# Nanobody recognition of a helix, strand and loop surface on a UPF0102 protein

The target is UPF0102 protein EYC71_09115 from Gammaproteobacteria.

Target sequence: MQVMRSSGSLFENIALAHVKAQGLSLLERNFNCRFGEIDLILREGNVVVFLEVRYRKSQAFGGAMQSIGSHKRERLLKAASLFLQSRPEFARNACRFDVMAIAGSAQQPDINWQRNAFEAC

Starting nanobody, numbered sequentially along the chain as the target is: QVQLQESGGGLVQAGGSLRLSCAVSGSSSNAFYMGWYRQAPGKQREFVASILFFGLTDYRDSVKGRFTISRDNAKNTVYLQMNSLKPEDTAVYYCNAGHNVLDPDKGGGGYWGQGTQVTVSS

Nothing here was measured in a laboratory: the structures and the binding outcomes alike are computational predictions.

## CDR3 beside the target's strand

Round 1 combines N30L in CDR1 with N100S in CDR3. Predicted affinity is essentially unchanged, and the baseline stays as it is. Residue 30 makes only slight contact with the target's Glu74 and Leu77, as Asn or as Leu. Asn100 touches the target's Arg96 and Asn116, and its side chain hydrogen-bonds to the backbone of Phe97 and to Glu119. Ser100 keeps the Arg96 contact and hydrogen-bonds to Asn116 instead. Ser is smaller but still polar, which may be why the exchange costs little.

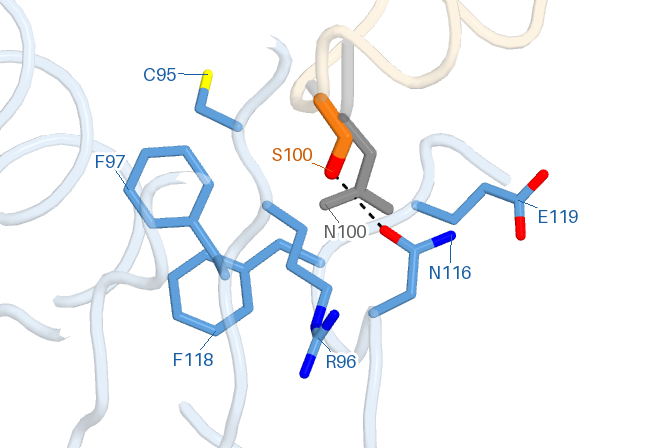
N100S, with the old side chain in gray, the new one in orange and the target's Cys95, Arg96, Phe97, Asn116, Phe118 and Glu119 in blue. Throughout, dashed lines are the polar contacts of just the one model drawn; the description keeps to bonds found in a majority of the models.

The mutation in round 2 is L102K, also in CDR3. It too is predicted to bind about as well as the baseline, which is kept. Leu102 lightly touches the target's Ala94, Cys95, Asn116 and Glu119; Lys102 reaches only Ala94, and lightly. Nearby, binder Asn100 gains a hydrogen bond to Asn116, while binder His99 exchanges Leu77 for Glu119 and binder Asp58 loses its packing against Arg92. With so little contact to begin with, position 102 probably contributes little.

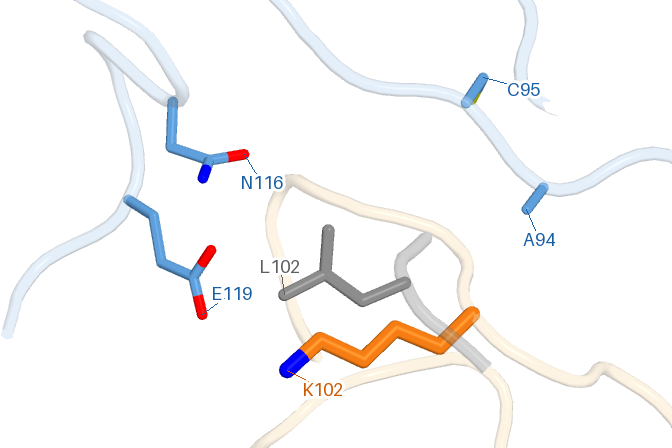
L102K beside the target's Ala94, Cys95, Asn116 and Glu119.

## CDR1 and CDR2 over the helices

Round 3 pairs F32W in CDR1 with L56M in CDR2. The pair is predicted to bind worse, so neither mutation is carried forward. Phe32 lies against the target's Leu77, Ala80, Ser81, Leu84, Cys95 and Phe97. Trp32 keeps most of these contacts, and its side chain adds hydrogen bonds to Ser81 and to the backbone of Leu77. Met56 holds Leu84 and adds Gln85. However, binder Leu52 loses Leu84 and binder Phe54 loses Leu82. The larger Trp may disturb its neighbors, but the round cannot separate the two mutations.

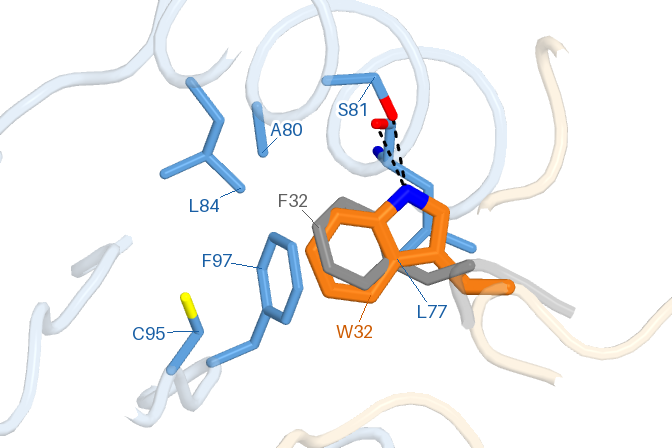
F32W among the target's Leu77, Ala80, Ser81, Leu84, Cys95 and Phe97.

In round 4, F54V in CDR2 comes with N100E in CDR3. Predicted affinity is far lower, and the baseline stands. Phe54 rests on the target's Phe35, Lys78, Ser81 and Leu82, while Asn100 has the polar contacts described above. The double mutant is not placed reliably on the target, so there are no new contacts to compare. One possible cause is the negative charge of Glu100 near the target's Glu119, though the loss of bulk at position 54 could matter as much.

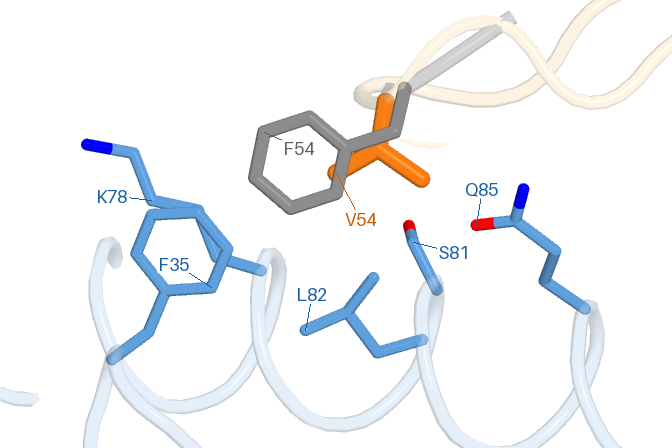
F54V near the target's Phe35, Lys78, Ser81, Leu82 and Gln85.

Round 5 carries a single mutation, H99R in CDR3. It is predicted to bind much worse and is dropped. His99 sits against the target's Leu77 and Phe118. With Arg there, the prediction no longer settles on a dependable complex. A longer, charged side chain is probably a poor match for these two nonpolar neighbors.

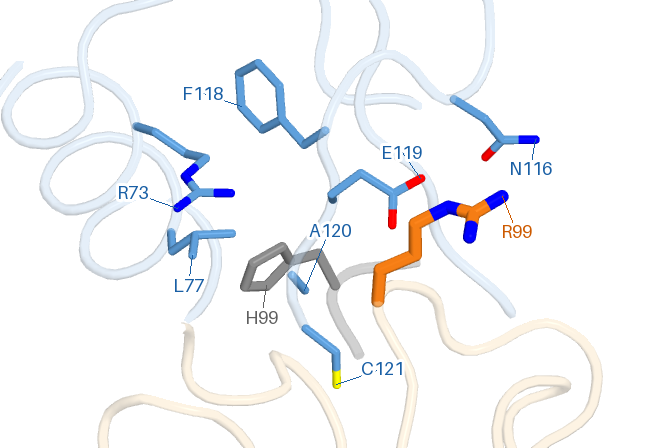
H99R near the target's Arg73, Leu77, Asn116, Phe118, Glu119, Ala120 and Cys121.

Round 6 joins S27F in CDR1 to F54L in CDR2. Predicted affinity is higher, and both mutations enter the baseline. Ser27 gives up a side-chain hydrogen bond to the backbone of the target's Cys121, and Phe27 only grazes that residue. Leu54 keeps all four of Phe54's neighbors, and its backbone now hydrogen-bonds to Ser81. Binder Phe53 also gains contact with Leu77. Leu is smaller than Phe yet still nonpolar, which may suit the site, but the gain belongs to the pair.

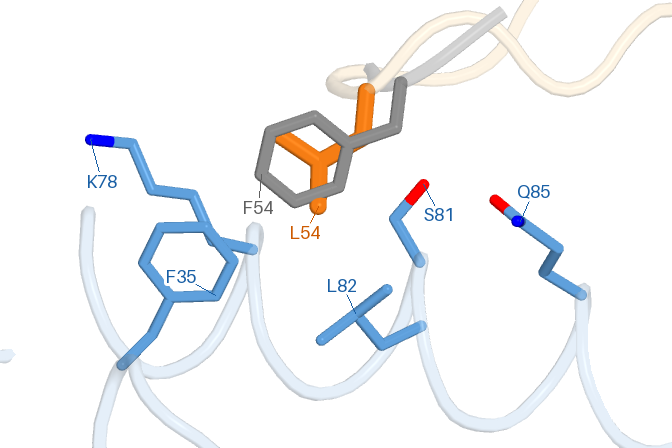
F54L against the target's Phe35, Lys78, Ser81, Leu82 and Gln85.

Round 7 changes the new residue 54 again, with L54D, and adds D105W in CDR3. The result is a far lower predicted affinity; Leu54 and Asp105 remain. Leu54 touches Phe35, Lys78, Ser81 and Leu82 on the target, whereas Asp105 has no steady contact at this stage. The variant has no trustworthy bound arrangement. A charged Asp probably sits badly beside Phe35 and Leu82, although the Trp cannot be cleared of blame.

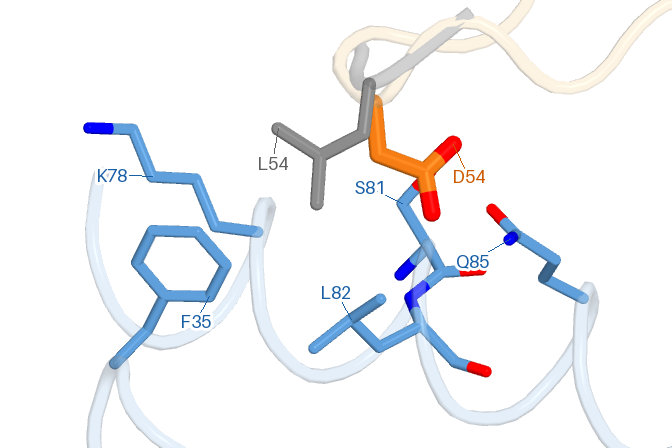
L54D, laid onto the earlier design's pose, with the target's Phe35, Lys78, Ser81, Leu82 and Gln85.

The mutations of round 8 are F32P in CDR1 and L54T in CDR2. Together they are predicted to bind far worse, and the baseline is unchanged. Both replaced residues are nonpolar and lie on the helical face of the target: Phe32 over Leu77, Ala80, Ser81 and Leu84, with Phe97 alongside, and Leu54 over the neighbors listed in the previous round. Again no reliable complex is predicted. Losing nonpolar bulk at two positions at once is a likely reason, with no way to divide it between them.

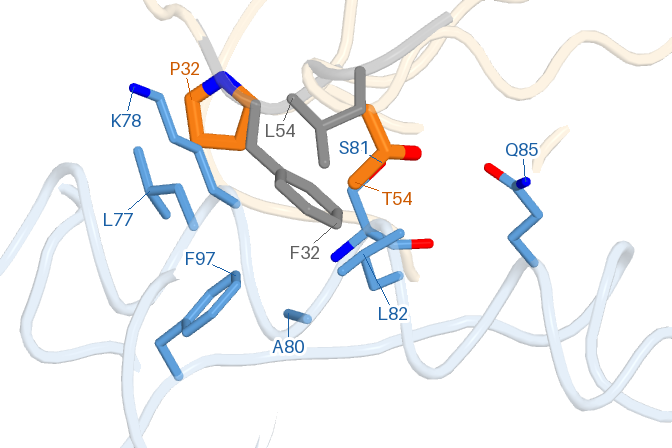
F32P/L54T, laid onto the earlier design's pose, with the target's Leu77, Lys78, Ala80, Ser81, Leu82, Gln85 and Phe97.

## CDR2 from the helix to Arg92

Round 9 is D58N, alone, at the far end of CDR2. It is predicted to bind better and joins the baseline. Asp58 forms a salt bridge with the target's Arg92. Asn58 gives that up but still touches Arg92, adds contact with Ala91, and hydrogen-bonds through its side chain to the backbone of Ala91. A neutral polar side chain seems to suit this spot, though the contacts alone do not show why the exchange outweighs a salt bridge.

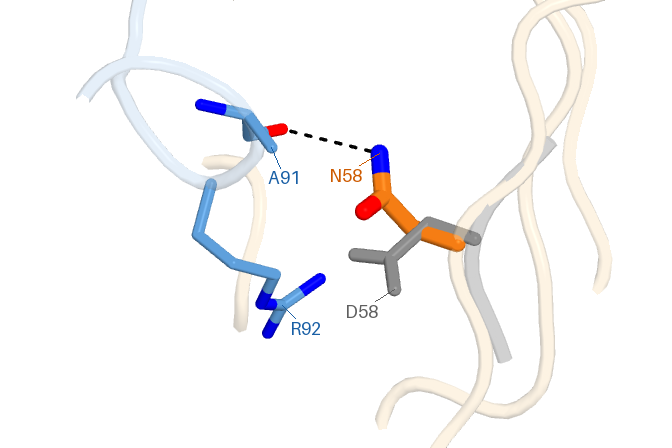
D58N beside the target's Ala91 and Arg92.

Round 10 brings L52I, in CDR2. Predicted binding is about level with the baseline, which keeps Leu52. Leu52 touches the target's Leu84; Ile52 touches Leu84 and Ser81. The backbone of binder Leu54 gains a hydrogen bond to Gln85, while binder Phe32 loses Cys95 and binder Phe53 and His99 both lose Leu77. The two side chains are alike in size and polarity, which fits the small effect.

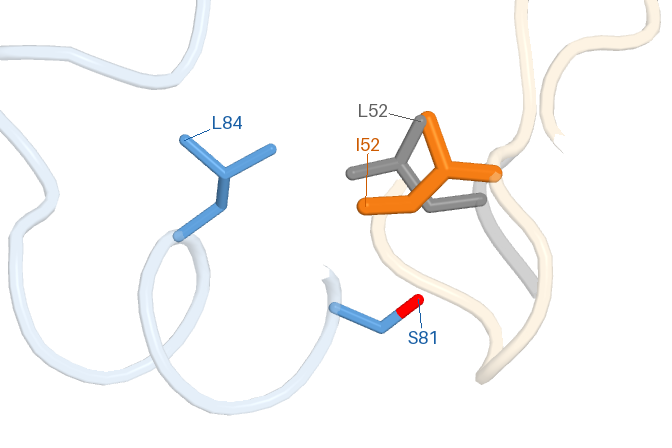
L52I beside the target's Ser81 and Leu84.

In round 11, F53L and L56M occur together in CDR2. The pair is predicted to bind better, and both mutations are carried forward. Phe53 contacts the target's Glu74, Leu77 and Lys78; Leu53 keeps the last two. Met56 retains Leu56's contacts with Leu84 and Gln85 and adds Ala91. The longer Met may help by reaching Ala91, but neither mutation has been tried alone.

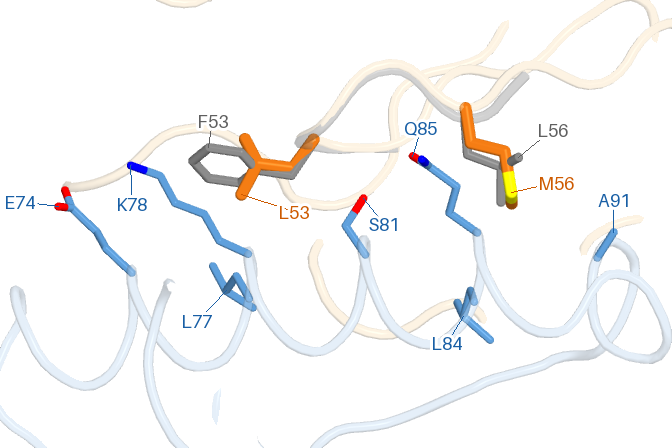
F53L/L56M with the target's Glu74, Leu77, Lys78, Ser81, Leu84, Gln85 and Ala91.

Round 12 places L53P next to L54T. Predicted affinity drops sharply, so the two Leu residues stay. Pro53 has only glancing contact with the target's Leu77, Lys78 and Ser81. Thr54 keeps Phe35, Lys78 and Ser81 and gains a side-chain hydrogen bond to Ser81, but loses Leu82. Binder Phe32 also loses Leu84. The lost nonpolar contact probably outweighs the added hydrogen bond.

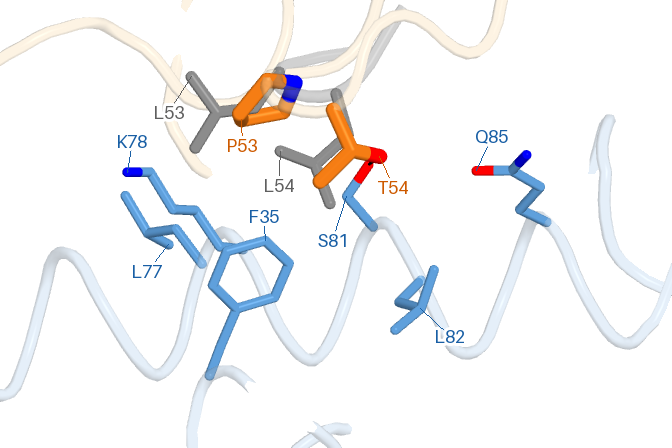
L53P/L54T with the target's Phe35, Leu77, Lys78, Ser81, Leu82 and Gln85.

## CDR1 and CDR3 around the strand and the C-terminal loop

Round 13 unites F32T in CDR1 with D105F in CDR3. It is predicted to bind far worse, and the baseline holds. Phe32 has its six neighbors, from Leu77 to Phe97; Thr32 just brushes Leu77 and Phe97. Asp105, by now in a salt bridge with the target's Arg92, becomes a Phe that lies against Arg92 without one. The small, polar Thr cannot fill the space of Phe, a plausible cause, but the lost salt bridge may contribute.

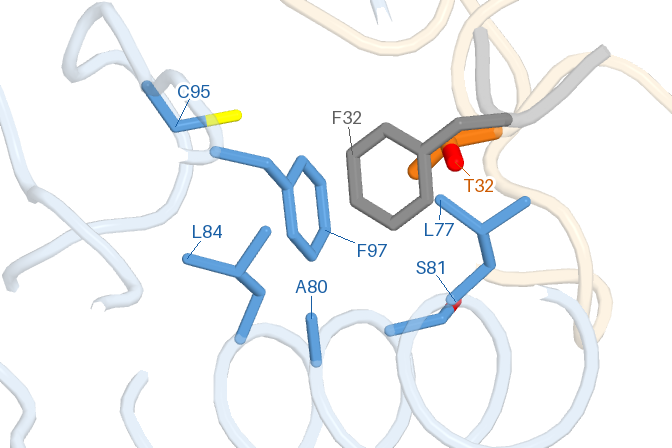
F32T with the target's Leu77, Ala80, Ser81, Leu84, Cys95 and Phe97.

Round 14 keeps position 32 nonpolar with F32L and adds P104Y in CDR3. Predicted affinity is lower, and both mutations are left out. Leu32 retains only Ser81 and Phe97 of Phe32's six neighbors. Tyr104 moves from Pro104's contact, Ala94, to Arg92, and binder His99 gains Cys121. Leu is probably too small to cover what Phe covers, with the share due to Tyr104 unknown.

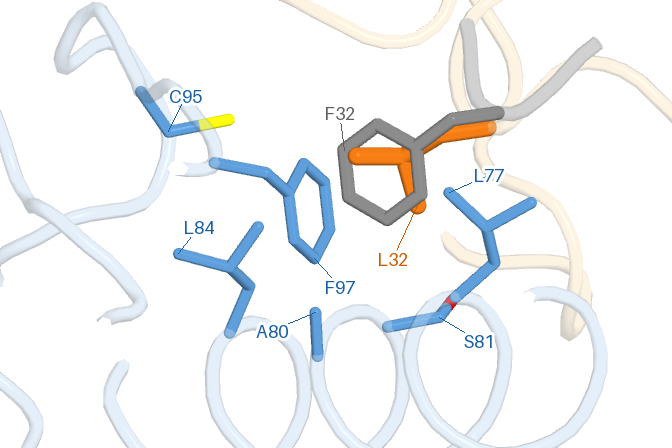
F32L with the target's Leu77, Ala80, Ser81, Leu84, Cys95 and Phe97.

Round 15 returns to position 100 with N100Y alone. It is predicted to bind worse, and Asn100 stays. Asn100 touches Arg96 and Asn116, and its side chain hydrogen-bonds to the backbone of Phe97. Tyr100 keeps Arg96, picks up Glu119 and loses the rest, while binder Val101 gains Ala94. Unlike Ser in round 1, the bulky Tyr shows no hydrogen bond to the target here, which may explain the loss.

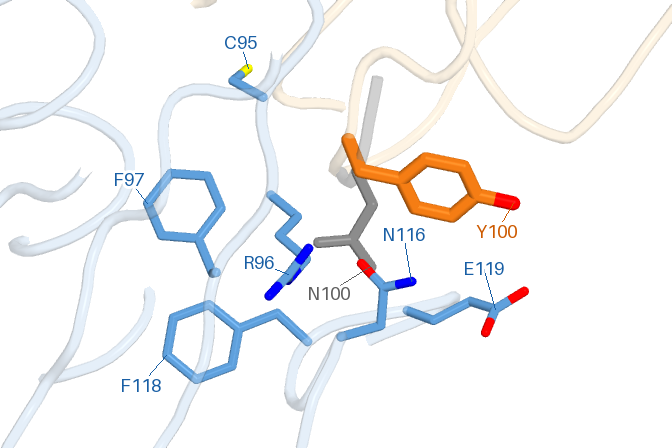
N100Y with the target's Cys95, Arg96, Phe97, Asn116, Phe118 and Glu119.

Round 16 makes two neighboring changes in CDR1, S29Y and N30I. The prediction is for worse binding, and neither is kept. Ser29 rests on the target's Glu74. Tyr29 turns to Arg73 and Leu77, and its side chain hydrogen-bonds to the backbone of Phe118. Residue 30 grazes Leu77 before and after. The contacts at position 29 look richer, not poorer, so they do not explain the result.

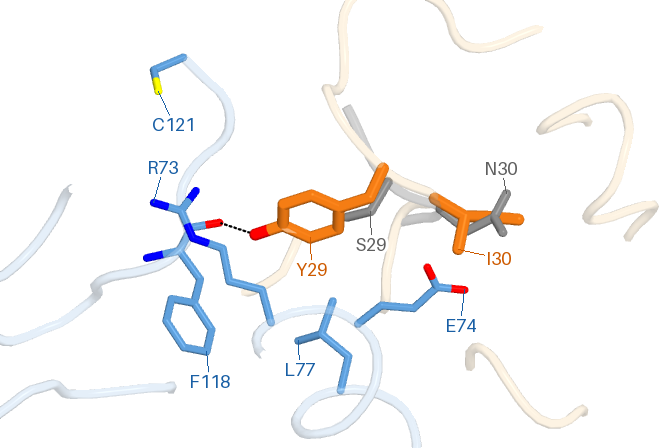
S29Y/N30I with the target's Arg73, Glu74, Leu77, Phe118 and Cys121.

Round 17 consists of S28D in CDR1 and Y111H in CDR3. Predicted affinity hardly differs from the baseline, which is retained. Ser28 hydrogen-bonds to Arg73 and, through both its backbone and its side chain, to the backbone of Cys121. Asp28 forms a salt bridge with Arg73 but loses the bonds to Cys121. Tyr111 lightly touches Glu119 and Ala120; His111 hydrogen-bonds to Glu119. Charge attraction to Arg73 may offset what is lost at Cys121.

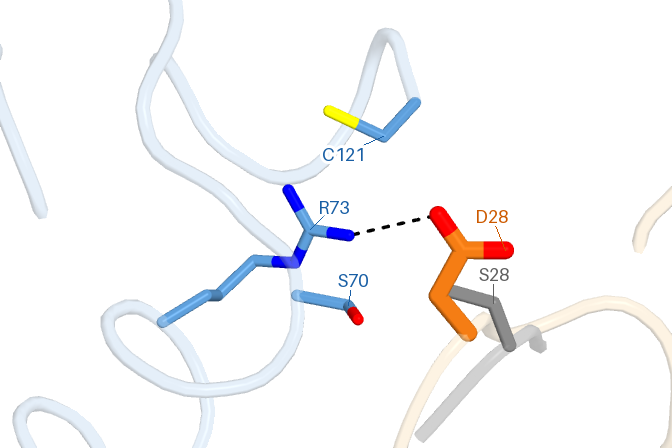
S28D with the target's Ser70, Arg73 and Cys121.

The best design overall is therefore the baseline from round 11, carrying S27F/F53L/F54L/L56M/D58N. It is predicted to bind far better than the starting nanobody.

Final nanobody sequence: QVQLQESGGGLVQAGGSLRLSCAVSGFSSNAFYMGWYRQAPGKQREFVASILLLGMTNYRDSVKGRFTISRDNAKNTVYLQMNSLKPEDTAVYYCNAGHNVLDPDKGGGGYWGQGTQVTVSS

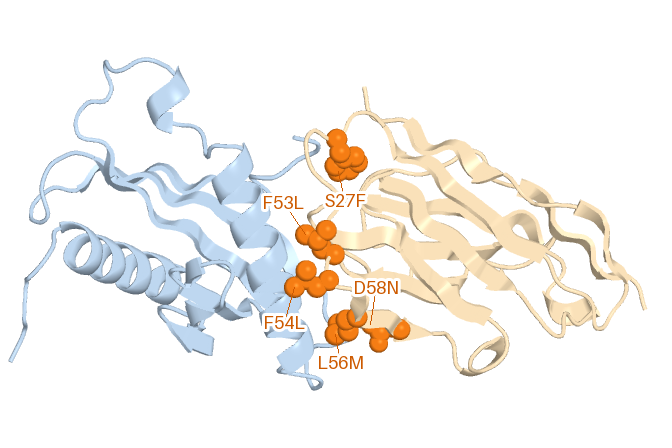
The whole final complex, with the target in pale blue, the binder in pale orange and the side chains that differ from the start as orange spheres.

## What this target wants from a binder

The predictions favor a nonpolar center. Phe32 covers Leu77, Ala80, Ser81, Leu84, Cys95 and Phe97 on the target, and Trp, Pro, Thr and Leu all fare worse there, though each was tried with a second mutation. At position 54, Leu is favored beside Phe35 and Leu82; pairs containing Val, Asp or Thr do much worse. Leu or Ile serves at 52. Leu53 and Met56 are favored as a pair, and Pro at 53 is best avoided.

The rim calls for more specific polarity. Asn58 is the clearest case, since it was tested alone and improves on Asp beside Ala91 and Arg92. At position 100, a small polar residue such as Asn or Ser is favored over Tyr, and Glu appears in a pair that fails badly. Ser or Asp at 28 can engage Arg73. Asp105 pairs with Arg92, and both pairs that replace it with an aromatic residue do much worse, but their partner mutations may be responsible.

His99 is favored between Leu77 and Phe118, where Arg is strongly disfavored. Val101, never varied, shares a backbone hydrogen bond with Cys95, so keeping that stretch of CDR3 in place seems prudent. Above all, the predictions advise against putting charge or losing nonpolar bulk over the helical face, and against assuming that more contacts mean better binding.